Scientist: The target is an Rrf2 family transcriptional regulator from an unclassified Treponema, possibly just one domain of it, and the binder is a 64-residue minibinder.

Target sequence: MVSAGTKYGLRFAVELAIRWGEGPIDAASAAKKRGIPESYLRKIASALRKTGLVAADRGQAGGYRLNLPPSSISVLDIYDALETPGSVPAGKPDPVDACWESFERELRERLGGTSLEDIARSFPEGPSDWNI

Starting binder sequence: MSLREQLFEILRQYIERFRERGLWDDDTGAPVADSPEARRSFAEFARLYAAGDLDGMRALVRAA

Computed backbone of the complex, before any changes:
């Protein structure tokens, strides 16, 4: 199961992708549009900045943009930026853990196969800049 | 490691190299504004990232 913070982070990243090419996007406006609680917003933006996926403008208004084209950013990139890696139980590894490793591998492959552009295109008003 | 995981790891390495040289602005998540060379290098890295060019990206990390 994916954490709420990661789900909200994906919403934020997708909003930046939908508006790709419009210049920096106000974070509070994006959060309001995507129903992201303000309590999550600061943590999400900080995590995405640390990975180089998102940049923020200096200045009082503040604005956010993707550092990379939406077609080159996957859901897996967002997941890895925000989701805490599965903890390793104390003590020796158990062969049963192979079950979870297999599921995690399959999940990662699926997440890596979906770009932010793929998701953004599903919205009625899709980003207009890639129609050029 | 998958291609996607390798690309992301190289991105992290590239940013760390920029940090070590004072070329990365952690407050903005971008190269420092007063280095056009850092901005051009990151733009090229982003292009290679989008193309999935591991060798090109690794070469930029080594040069950074």

Where is the site?

Colleague: It spans the target's R49 to R58 and R65 to D77, taking in helices, strands and loops. The binder meets it with two helices and the loop between them. All structures and binding changes here are computed, not measured.

Scientist: Does the Y49E variant, altered in the binder's second helix, lose affinity for the target?

Colleague: Yes, it is predicted to lose affinity. The binder's Y49 rests against the target's L68 and S72 and hydrogen-bonds to D77. With glutamate, no reliable pose emerges. It probably covers the leucine poorly and brings negative charge near D77.

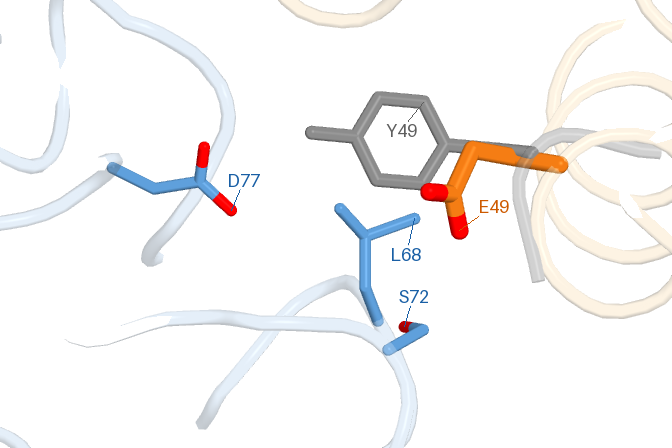
Y49E overlaid on the earlier pose, with the old side chain gray, the new one orange, and target L68, S72 and D77 blue. Dashes in these pictures mark polar contacts in a single prediction; the description keeps to bonds found in a majority of the models.

Scientist: How would you classify I15R, in the first helix?

Colleague: Affinity-enhancing, by prediction. Isoleucine only grazes the target's T51 and G52. Arginine lies against T51 and hydrogen-bonds to the backbones of K50 and T51, although the binder's R19 loses its bond to K50. A long hydrogen-bond donor seems to suit these backbone oxygens. This becomes the best design so far.

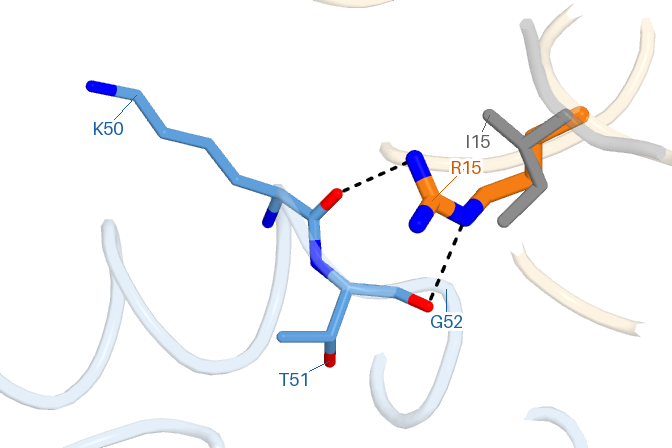
I15R with target K50, T51 and G52.

Scientist: Does E5Y, in the same helix, bind more tightly than that design?

Colleague: No, it is expected to bind far less tightly. The binder's E5 forms a salt bridge with the target's R108, which neutral tyrosine cannot replace, and the variant's placement is uncertain.

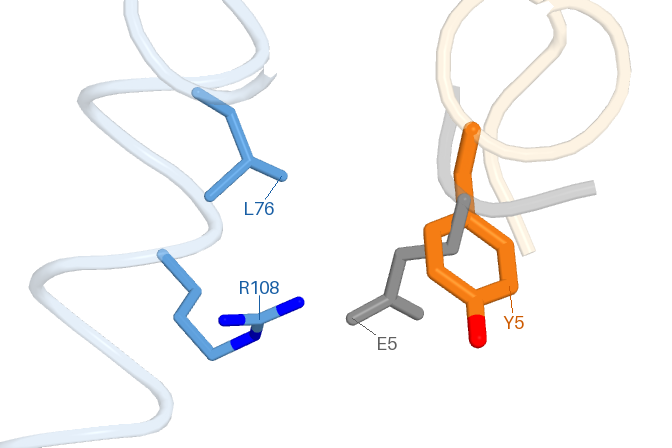
E5Y with target L76 and R108.

Scientist: Does R15I together with the loop substitution D27E enhance binding?

Colleague: No, it reduces predicted binding. Glutamate keeps aspartate's backbone hydrogen bond to the target's R49 and its salt bridge with R58. Isoleucine gives up the bonds to K50 and T51, which is the likelier cause, given the earlier I15R result.

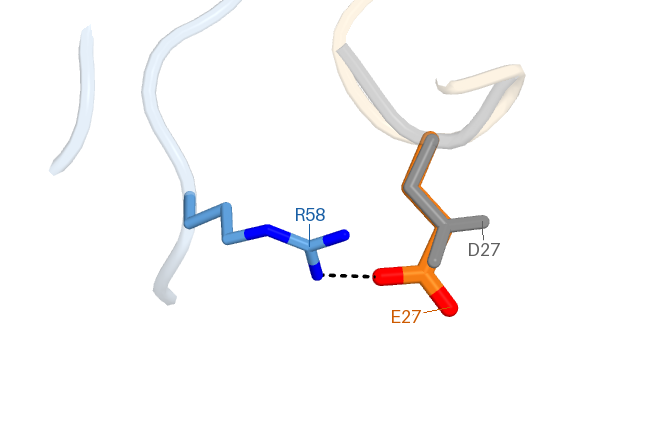
D27E with target R58.

Scientist: Is affinity lost with D25V in the loop and A46Q in the second helix?

Colleague: Yes, the predicted loss is large, and no dependable pose is found. Valine cannot keep D25's salt bridge to the target's R58. Glutamine adds bulk where alanine brushes the target's N67, L68 and P69. Either could be responsible.

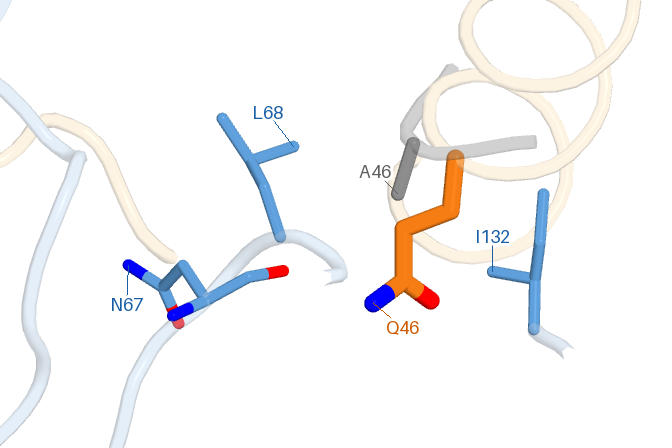
A46Q overlaid on the earlier pose, with target N67, L68 and I132.

Scientist: Is E5A enhancing, reducing or neutral?

Colleague: Affinity-reducing, in the model. Alanine makes no lasting contact, so the bridge to the target's R108 goes, as does binder D27's bond to R49. Since both small and large replacements fare worse, the acid itself seems useful in this design.

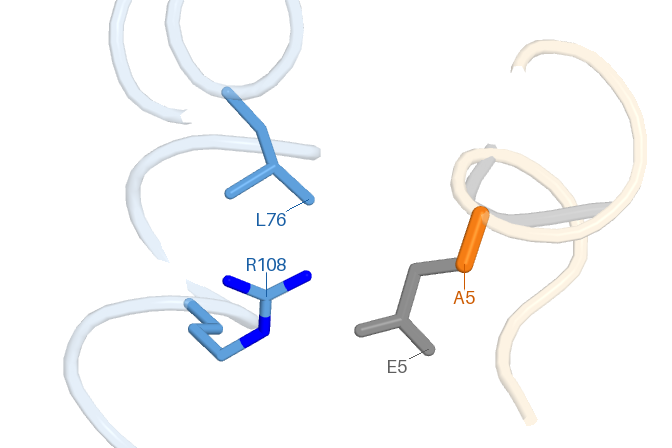
E5A with target L76 and R108.

Scientist: Does Y49H bind more tightly than the best design so far?

Colleague: No, less tightly, as computed. Histidine still contacts the target's L68 and S72, and adds hydrogen bonds to S72, but the binder's A50 loses contact with P69. Taken with Y49E, this suggests that tyrosine's larger, less polar ring matters more than extra hydrogen bonds.

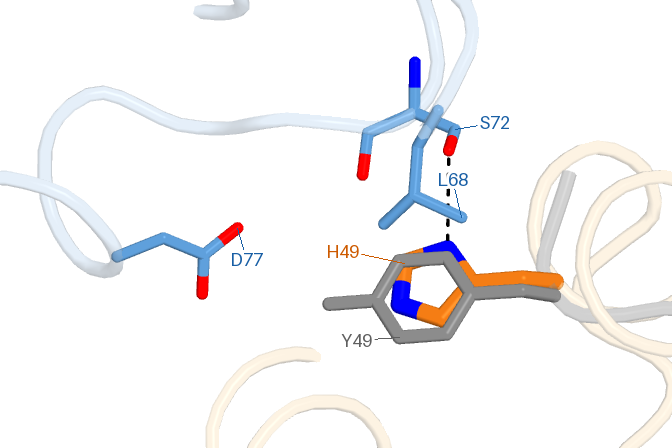
Y49H with target L68, S72 and D77.

Scientist: Do E5D and D25F together improve binding?

Colleague: No, predicted binding falls sharply, leaving no trustworthy pose. Aspartate keeps E5's charge but may be too short to reach the target's R108, while phenylalanine cannot form a salt bridge with R58. Their effects can't be separated.

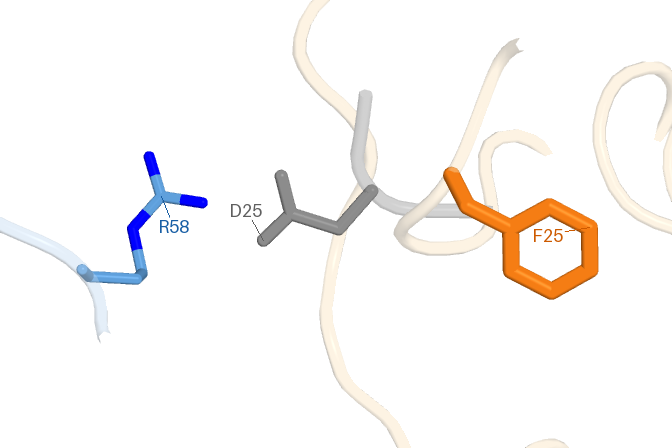
D25F overlaid on the earlier pose, with target R58.

Scientist: Does pairing L7R in the first helix with A30S in the loop cost affinity?

Colleague: No, a large gain is predicted. Leucine has no steady contact, whereas R7 lies against the target's S72 and hydrogen-bonds to its backbone. Serine, like alanine, only skims the target's A55, R65 and N67.

Meanwhile, the binder's R4 trades contacts with S72 and G112 for L76, D77 and a salt bridge with D80, and E5's bridge to R108 disappears, so that bridge is not always needed. The contacts point toward R7, but neither substitution is tested alone. Both carry forward in the new best design so far.

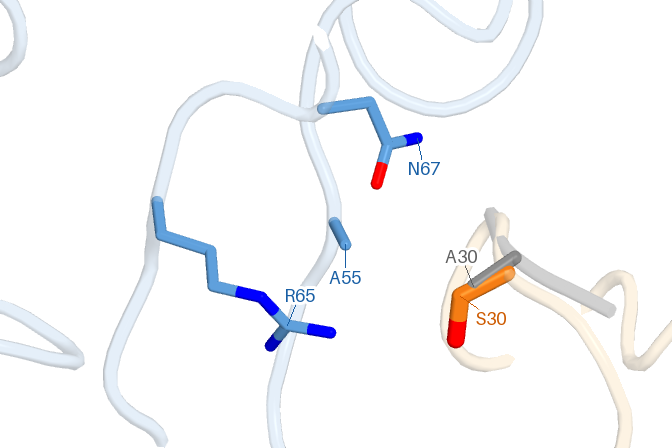
A30S with target A55, R65 and N67.

Scientist: How do you classify R4I with R7N?

Colleague: Strongly affinity-reducing, by prediction. The binder's R4 loses its salt bridges with the target's D77 and D80, and isoleucine sits against S74 and G112 instead. Asparagine loses R7's hold on S72. E5's bridge returns without rescuing the design, so at least one of these long, positive side chains appears important.

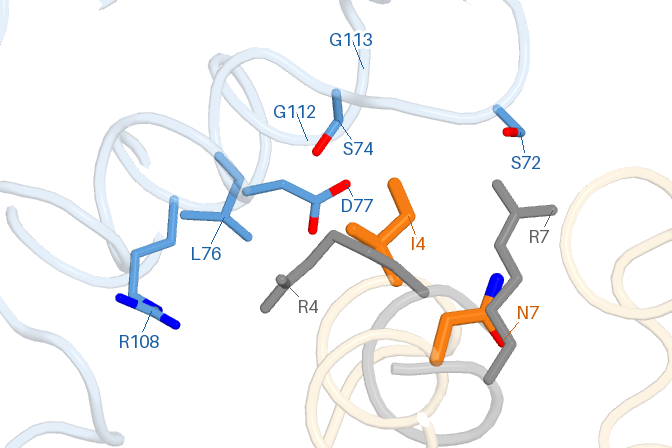
R4I and R7N with target S72, S74, L76, D77, R108, G112 and G113.

Scientist: Does L11I in the first helix, with D26N in the loop, give tighter binding?

Colleague: No, the modelled binding is far weaker, with no convincing pose. The binder's L11 lightly touches the target's T51, G52 and L68, and D26 makes a backbone hydrogen bond to R49. Isoleucine branches closer to the helix and asparagine removes a charge, but the contacts don't explain so large a drop.

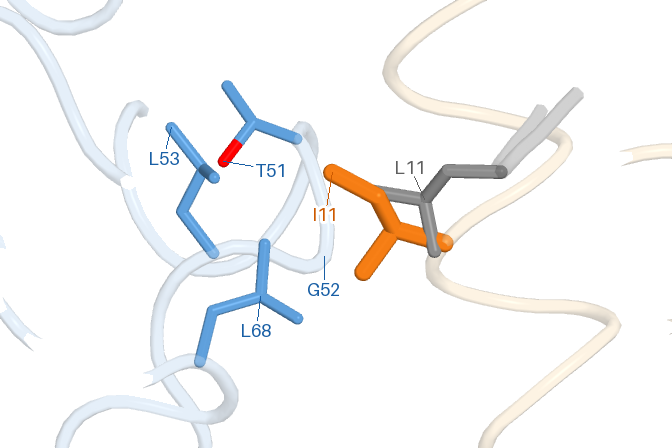
L11I with target T51, G52, L53 and L68.

Scientist: Does F8R combined with L11F enhance binding?

Colleague: Yes, it enhances predicted binding. The binder's F8 rests on the target's L53, while arginine only grazes L53 and D77. F11, however, settles against G52 and L68, which leucine hardly reaches. The ring plausibly fills the space beside the glycine, though the gain belongs to the pair. Despite R7 releasing S72 and R15 releasing K50, this is now the best design so far.

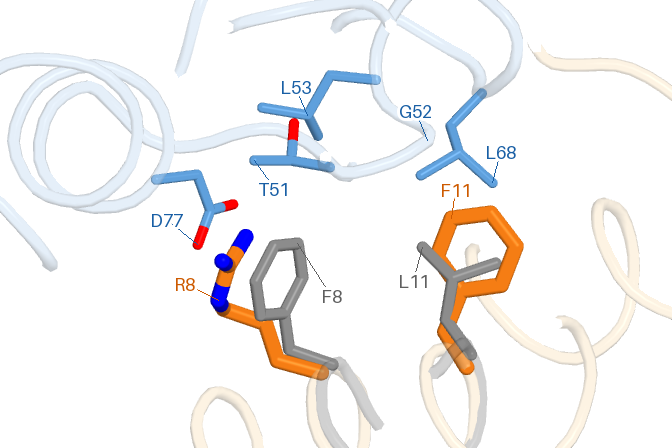
F8R and L11F with target T51, G52, L53, L68 and D77.

Scientist: Does F11H lose affinity?

Colleague: Yes, a loss is expected. Histidine contacts the same target residues, G52 and L68, and the binder's R7 regains its bond to S72. The smaller, more polar ring is presumably a poorer match for this nonpolar patch.

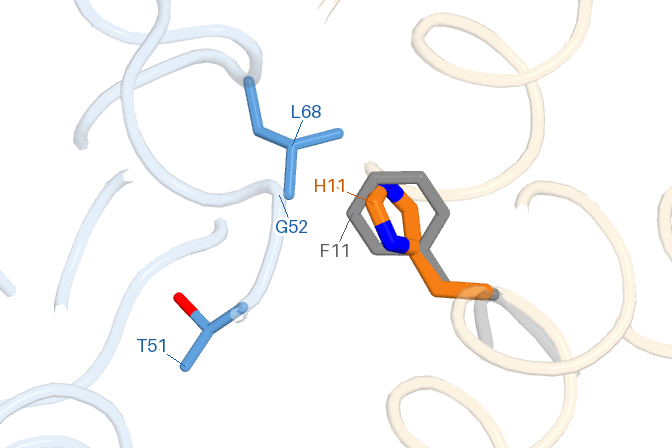
F11H with target T51, G52 and L68.

Scientist: Which class fits F11L with the loop substitution T28I?

Colleague: Affinity-reducing, as modelled. Leucine keeps contact with the target's G52 but loses L68. Isoleucine retains T28's backbone hydrogen bond with A56 and its contact with R58, and adds packing on A56, while binder D26 loses its bond to R49. This fits a preference for F11, although T28I may contribute.

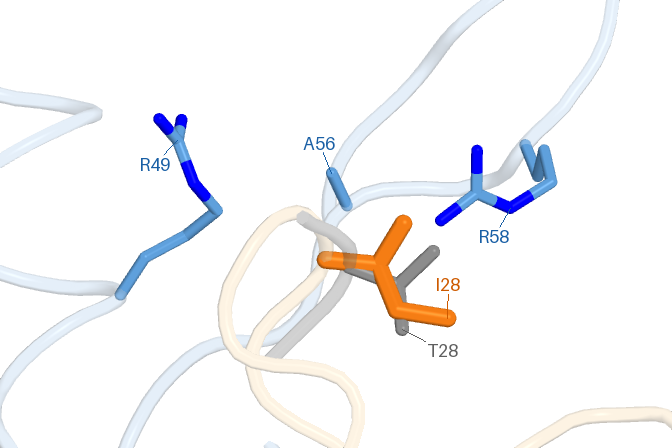
T28I with target R49, A56 and R58.

Scientist: Does R4Y bind more tightly than the best design so far?

Colleague: No, far less tightly, the prediction says. The binder's R4 lies against the target's L76. Tyrosine instead contacts G112 and G113, hydrogen-bonding to the G112 backbone. Like isoleucine earlier, it leaves L76 and removes a positive charge near D77 and D80, which may explain the loss.

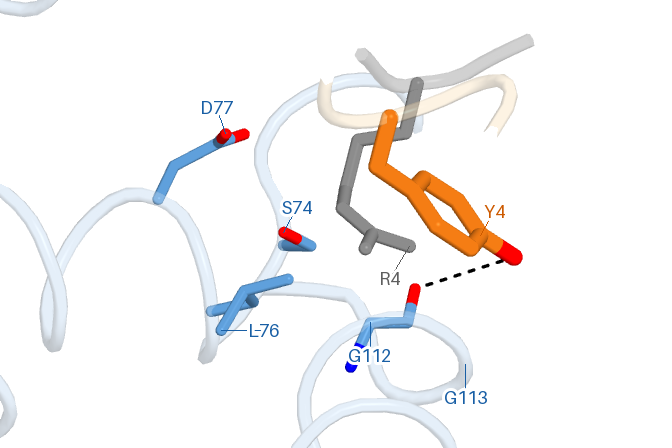
R4Y with target S74, L76, D77, G112 and G113.

Scientist: Does T28Y enhance binding?

Colleague: No, predicted binding is essentially unaltered. Tyrosine keeps the backbone bond with the target's A56 and extends packing from R58 to A56 and D57. The binder's S30, P31 and A33 gain contacts with R58, but D26 loses its bond to R49. The backbone pairing may matter more than the side chain, and threonine stays.

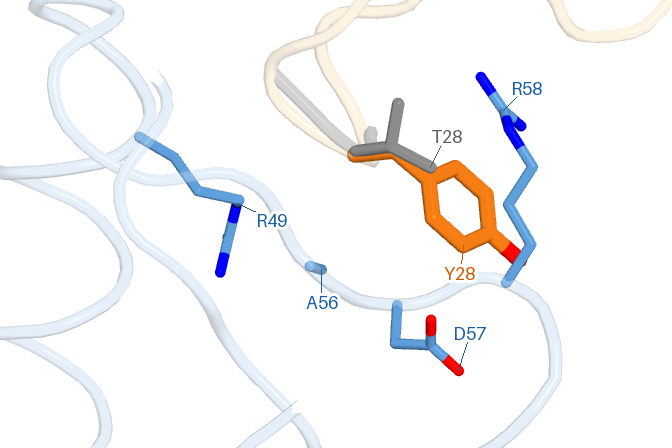
T28Y with target R49, A56, D57 and R58.

Scientist: Which design is best overall?

Colleague: The one carrying L7R, F8R, L11F, I15R and A30S. It has a confidently modelled interface and is predicted to bind far better than the starting design.

Final binder sequence: MSLREQRREIFRQYRERFRERGLWDDDTGSPVADSPEARRSFAEFARLYAAGDLDGMRALVRAA

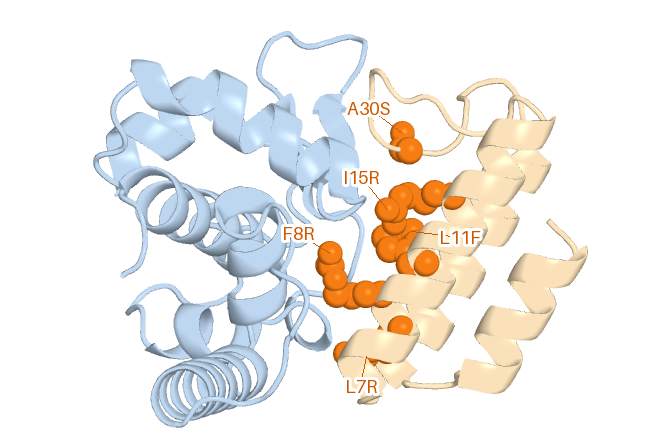
The final complex, with the target pale blue, the binder pale orange, and side chains that differ from the start as orange spheres.

Scientist: So what does this target want from a binder?

Colleague: The predictions favor aromatic rings around the target's L68: binder F11, which also covers G52, and Y49, which also meets S72. They favor arginine at binder position 15, reaching the T51 backbone, and at position 4, lying against L76. R7, R8 and S30 arrive in successful pairs, so their individual value is uncertain.

In the binder's loop, the favored design has an acid, D25, paired with the target's R58, while positions 26 to 29 make backbone hydrogen bonds to R49, A56 and N67. Position 28 tolerates threonine or tyrosine. The binder's F42 and A50 add packing on the target's N67 and P69.

The predictions argue against smaller, more polar residues at binder positions 11 and 49, and against replacing R4 or R15. Replacing E5 or D25 also looks risky, although E5's salt bridge comes and goes and D25 only changes alongside other substitutions. Extra hydrogen bonds alone do not ensure tighter predicted binding.